Designing a minibinder against an EthD domain-containing protein

The binder covers a mostly helical surface of an EthD domain-containing protein from Chloroflexota, where charged and hydrophobic side chains lie side by side. The binder is an 80-residue miniprotein that presents two helices to this surface. All structures here are modeled, and every binding outcome is a prediction drawn from them, not a measurement.

Target sequence, possibly one domain of a larger protein: MQKLVFVLQLRDDMGREEALRYWREAHGPIACKLPGLKKYVQDHATAALEGDLQFGGVAELWFDSREALESALASPEWRATLADVPNFAVLERSWGALVDEVAVV

Starting binder: DDEDSEEFLRLASIVFKAVLRLAYSLLRRIAKALGLDEEEARKLEKVIEDEAIDAQWEVVSGFYKRRKREEDEEDEEEEQ

Computed backbone of the complex, before any changes:
Amino acid sequence: MQKLVFVLQLRDDMGREEALRYWREAHGPIACKLPGLKKYVQDHATAALEGDLQFGGVAELWFDSREALESALASPEWRATLADVPNFAVLERSWGALVDEVAVV
Amino acid sequence: DDEDSEEFLRLASIVFKAVLRLAYSLLRRIAKALGLDEEEARKLEKVIEDEAIDAQWEVVSGFYKRRKREEDEEDEEEEQ
């Protein structure tokens, strides 16, 4: 499996709960349309262990292969997903990575 | 090839974020000069965001579609 991870910074001009609700209820269904997407998880940050919360949450997306991930990135559904992100998050302050998921247990 | 794809995505992301930062810097100055309120400024930001997203998607999708064609052409040659 191939995995894509994004750390999202929420918009400063929305309440945190409002932005997280939008992510769950409005953005989630849009992202779920990605071709080849096998699993989609939103990690909503609820409390910082130190200081203030530094991010809104983490999006985790699973695909069967690198080819499936790349096809999704080329899809119009990916365009629609990115175009919706500014409604709750800040693209230029959010970041992503391709990851190898290692199950230690 | 996976290394080429990862390098391409990294470069595309760097350029995309740089374009957004430049655009937001200019928009803040323009909004101040025109006396725009927050709602009006947000509408201008949305226009720029939509254009940057469209361009990013065209570049990324074009890269992967070209790679897929090249892979298909190699498979056809090997079968002949």
């Amino acid at each position: 499996m191939q995995k894509l991870v994004f750390v999202l910074q929420l918009r400063d001009d929305m309440g945190r709960e409002e932005a997280l609700r939008y992510w769950r209820e409005a953005h989630g269904p849009i992202a779920c349309k990605l071709p080849g997407l096998k699993k989609y998880v939103q990690d909503h940050a609820t409390a910082a262990l130190e200081g203030d919360l530094q991010f809104g949450g983490v999006a985790e997306l699973w695909f069967d292969s690198r080819e499936a991930l790349e096809s999704a990135l080329a899809s119009p559904e990916w365009r629609a997903t990115l175009a919706d992100v500014p409604n709750f998050a800040v693209l230029e302050r959010s970041w992503g990575a391709l990851v190898d998921e290692v199950a230690v247990v | 090839d996976d290394e080429d794809s990862e390098e391409f995505l990294r470069l595309a992301s760097i350029v995309f974020k740089a374009v957004l930062r430049l655009a937001y810097s200019l928009l803040r100055r323009i909004a101040k000069a025109l006396g725009l309120d927050e709602e009006e400024a947000r509408k201008l930001e949305k226009v720029i965001e939509d254009e940057a997203i469209d361009a990013q998607w065209e570049v990324v999708s074009g890269f992967y579609k070209r790679r897929k064609r090249e892979e298909d052409e190699e498979d056809e040659e090997e079968e002949q």

Every mutation is in the binder. Each variant is compared with the working design, the best so far, which at first is the starting binder.

Problem. What does A31G, in helix 1, do to predicted binding?

Solution. It comes out behind in the prediction. A31 has no steady target contact, yet the glycine variant cannot be placed reliably on the target. Contacts do not explain this, though glycine's flexibility may weaken the helix.

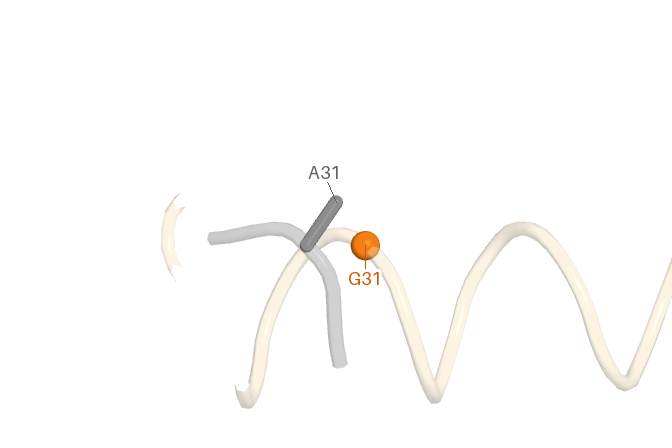
A31G has no target residue near enough to draw; close-ups show old side chains in gray, new ones in orange and target residues in blue. In every panel, a dashed line is a polar contact in that particular model; the discussion ignores those that don't recur across predictions.

Problem. How does R42V, in helix 2, fare?

Solution. It is predicted to impair binding. R42 lies near the target's R11, another positive charge. Valine removes that pairing, but the binder's position becomes uncertain. Its short, branched side chain may support the helix less well.

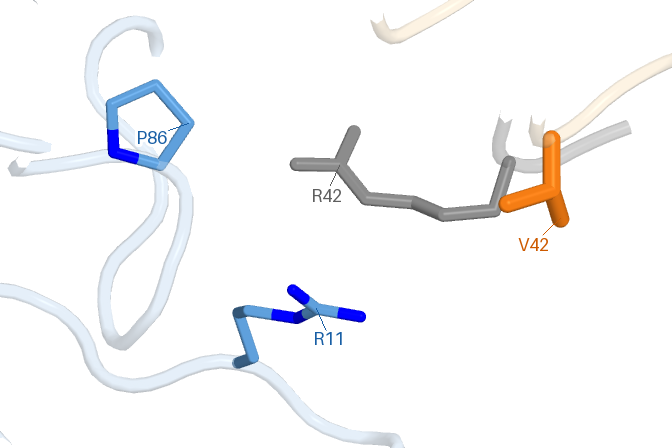
R42V with target residues R11 and P86.

Problem. What follows from S5N, early in helix 1?

Solution. The variant is predicted to bind more weakly. S5 hydrogen-bonds to the target's E70, while the asparagine variant yields no dependable model of the complex. Asparagine can also donate hydrogen bonds, but its larger amide may fit poorly here.

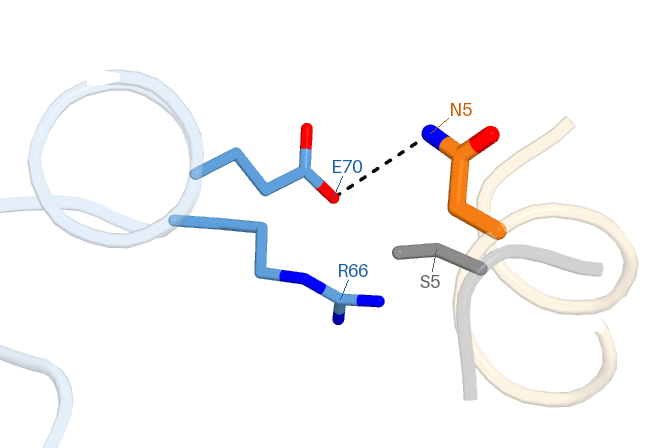
S5N with target residues R66 and E70.

Problem. What is the effect of K17M, in helix 1?

Solution. It is predicted to be deleterious. K17 rests against the target's E92 and hydrogen-bonds to the backbone of S94. Methionine has similar reach but cannot donate that bond, which may be why no clear binding arrangement emerges.

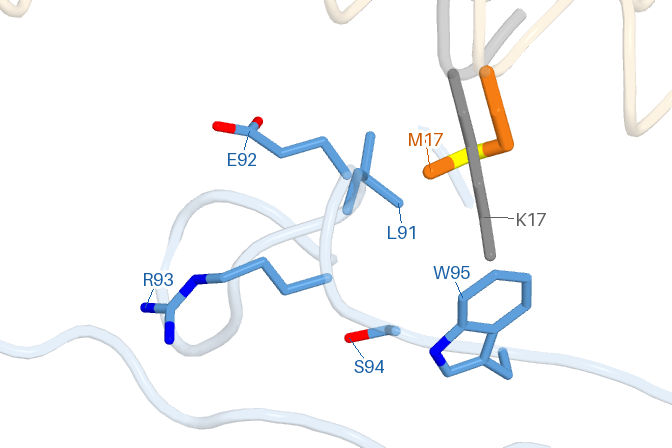
K17M with target residues L91 through W95.

Problem. How does I53L, in helix 2, compare?

Solution. This mutation is predicted to destabilize the complex. I53 nestles against the target's hydrophobic L82, A83 and L91, whereas the leucine variant docks without confidence. The two side chains are isomers, so shape probably matters here.

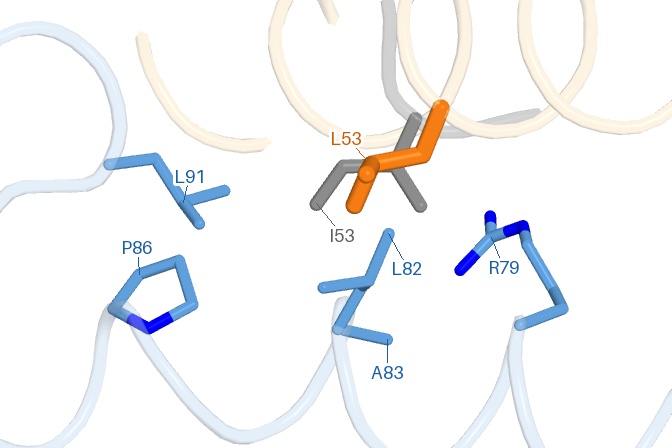
I53L with target residues including L82, A83 and L91.

Problem. What happens with E49D, in helix 2?

Solution. It comes out behind in the prediction. E49 leans on the target's P86, and with aspartate the placement is unreliable. The charge is unchanged, suggesting that glutamate's extra methylene helps it reach the proline ring.

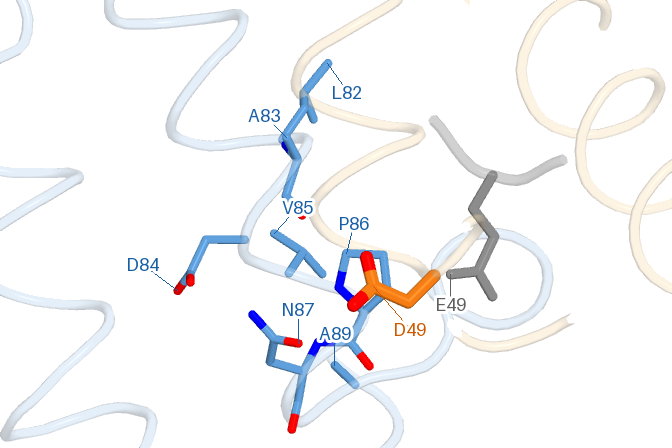
E49D laid onto the earlier design's pose, with target residues including A83, P86 and N87.

Problem. What does Y24K, in helix 1, do?

Solution. It is predicted to improve binding. Y24 lies against the target's E92. Lysine preserves that packing and adds a salt bridge to the carboxylate, which probably outweighs the loss of a bridge elsewhere, between binder K68 and target E67. Y24K enters the working design.

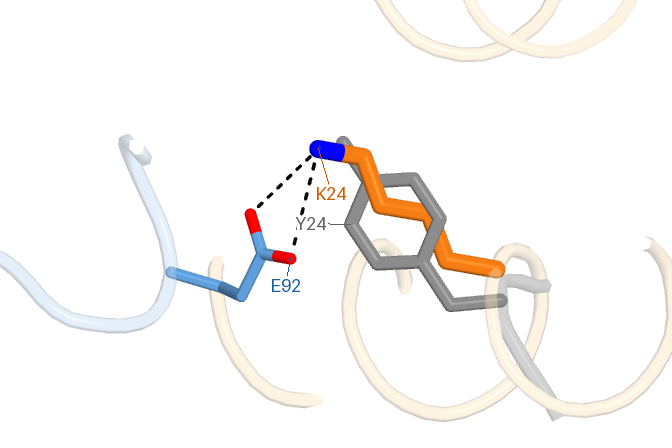
Y24K with target residue E92.

Problem. How does K24E, at the same position, fare?

Solution. The variant is predicted to bind more weakly. Packing and a salt bridge with the target's E92 give way to neighboring negative charges. Elsewhere, binder R42 gains a bridge to target D13, and binder I53 loses touch with target P86. Taken with the tyrosine and lysine results, this suggests that charge matters at position 24, so K24 stays.

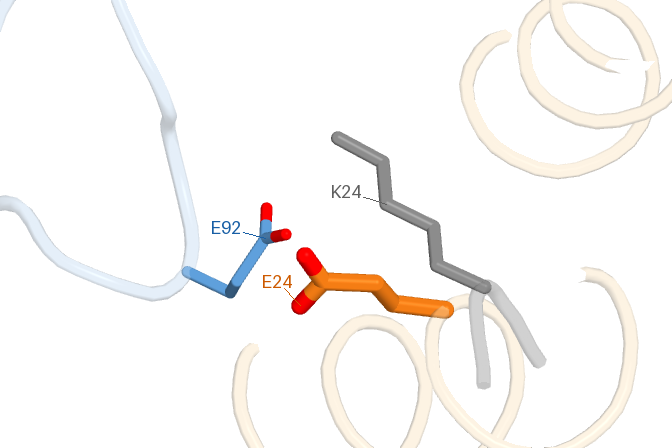
K24E with target residue E92.

Problem. What is the effect of E49S, in helix 2?

Solution. It is predicted to be strongly deleterious. E49 packs against the target's P86, while the serine variant finds no convincing position. Serine, like aspartate, may be too short for that contact.

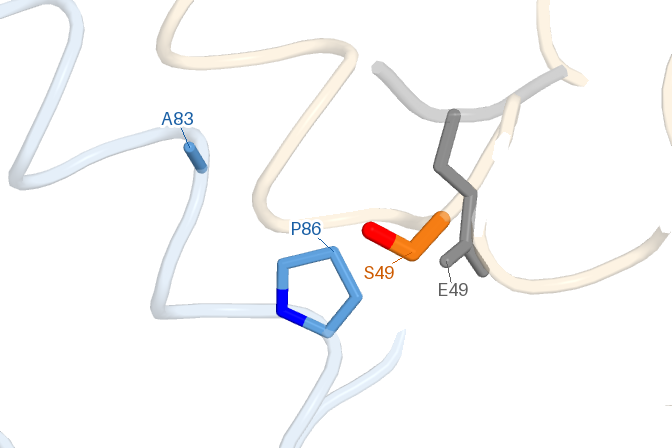
E49S laid onto the earlier design's pose, with target residues A83 and P86.

Problem. What follows from I53Y, in helix 2?

Solution. It comes out far behind in the prediction. In the working design, I53 touches the target's L82, A83, P86 and L91. With tyrosine the model becomes unreliable. A bulky ring presumably suits this patch poorly, reinforcing the shape preference that leucine suggests.

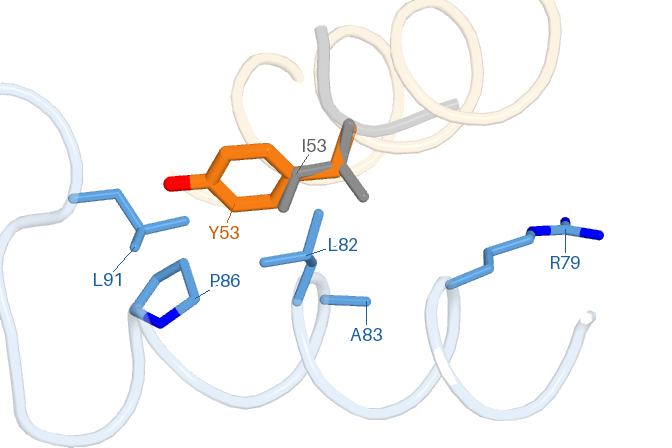
I53Y with target residues including L82, A83, P86 and L91.

Problem. How does E49D fare now that the working design carries K24?

Solution. It is predicted to impair binding severely. Again, a complex with E49 against the target's P86 gives way to an uncertain one. K24 does not compensate for the shorter side chain.

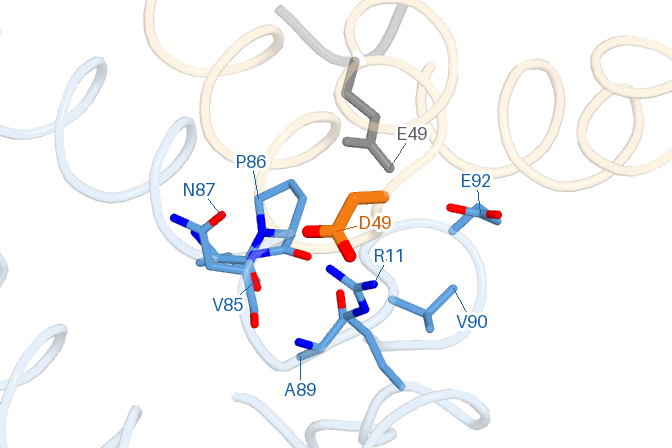
E49D laid onto the earlier design's pose, with target residues including R11, P86 and N87.

Problem. What does S61M, in helix 2, do?

Solution. It is predicted to be about neutral. Serine and methionine both rest on the target's A74, and binder R21 picks up packing against target E92. The longer side chain finds no new partner, so S61 stays.

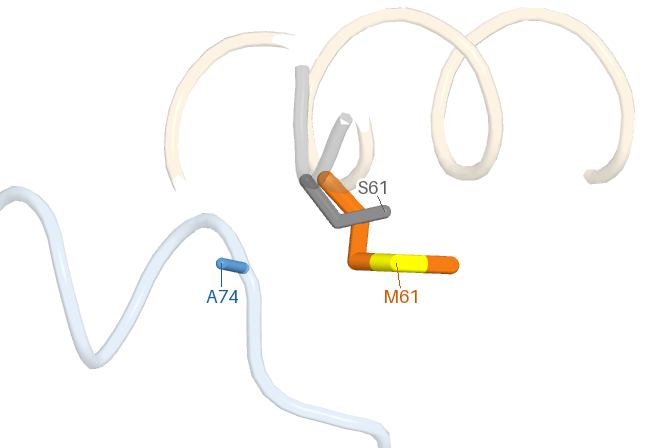
S61M with target residue A74.

Problem. How does L20F, in helix 1, compare?

Solution. The variant is predicted to bind much more weakly. L20 packs against the target's E92, but the phenylalanine variant cannot be positioned with confidence. The larger, rigid ring may crowd a spot where binder K17 and K24 also converge.

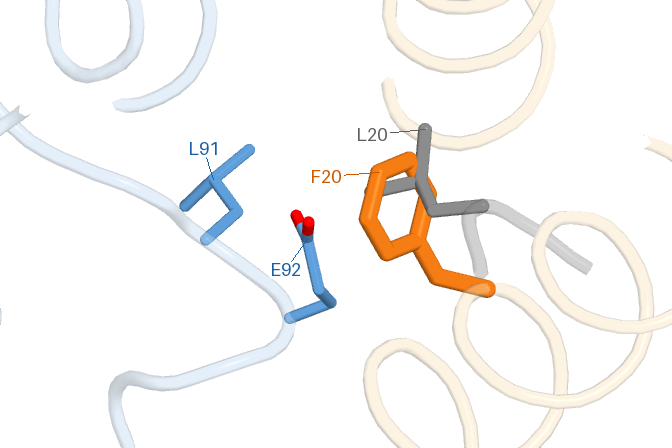
L20F with target residues L91 and E92.

Problem. What happens with Y64L, in helix 2?

Solution. It is predicted to stabilize the complex. In the working design, Y64 touches the target's E70 and A74. Leucine keeps both and also reaches the hydrophobic L73. Binder W57 gains a hydrogen bond to the L73 backbone, K65 meets target A74, and K68 regains its bridge to target E67. The smaller side chain may let the helix settle more snugly. Y64L is carried forward.

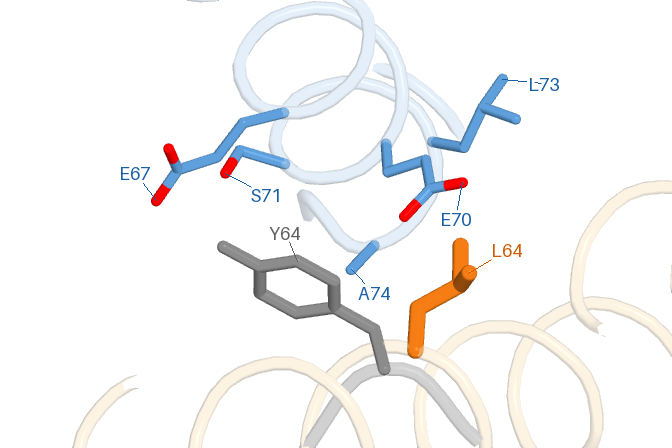
Y64L with target residues including E70, L73 and A74.

Problem. What is the effect of S5T, in helix 1?

Solution. It comes out ahead in the prediction. S5 hydrogen-bonds to the target's E70, whereas threonine only grazes R66 and E70, so the contacts do not explain the gain. Given the asparagine result, a compact side chain may matter more than that bond. S5T joins the working design.

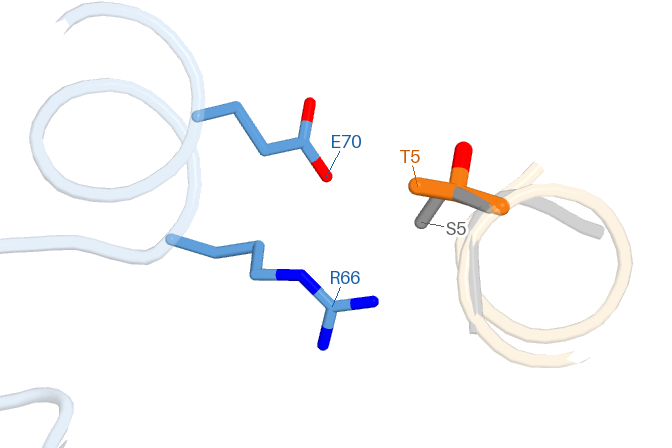
S5T with target residues R66 and E70.

Problem. What does Q80N, in the binder's terminal loop, do?

Solution. Predicted binding is essentially unchanged. Neither amide keeps a steady target contact. Binder K46 gains a hydrogen bond to the backbone of target A83, without evident benefit, and Q80 is retained.

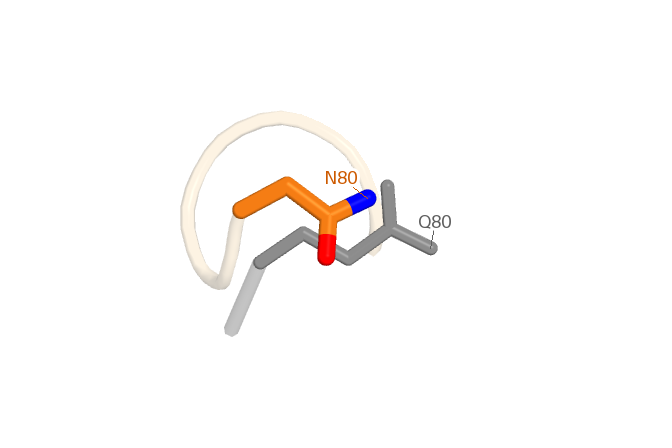
Q80N has no target residue near enough to draw.

The best design overall combines S5T, Y24K and Y64L. It comes out far ahead of the starting binder in the prediction, with a confidently modeled interface.

Final binder: DDEDTEEFLRLASIVFKAVLRLAKSLLRRIAKALGLDEEEARKLEKVIEDEAIDAQWEVVSGFLKRRKREEDEEDEEEEQ

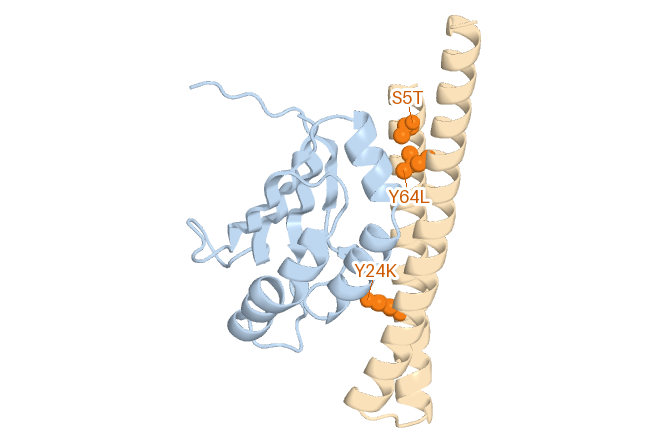
The final complex, with the target in pale blue, the binder in pale orange and side chains that differ from the start as orange spheres.

Around the target's E92, the predictions favor lysine at binder position 24 for a salt bridge, leucine at 20 for packing, and lysine at 17, which also bonds to the S94 backbone. On the hydrophobic patch of L82, A83, P86 and L91, they favor isoleucine at binder position 53, with a full-length glutamate at 49 against P86. Near the target's E70, L73 and A74, they favor leucine at 64 and threonine at 5, while 61 tolerates serine or methionine.

The modeled interface also rests on binder residues left untested: W57 across target L73 to P76 and R79, L9 on target L73, F16 on target L91, and salt bridges from E6, D54 and K68 to target R66, R79 and E67, respectively.

The predictions argue against negative charge at binder position 24, aromatic rings at 20 or 53, leucine at 53, shorter side chains at 49, methionine at 17 and asparagine at 5. They also disfavor glycine at 31 and valine at 42, even though the residues replaced look dispensable from their starting contacts.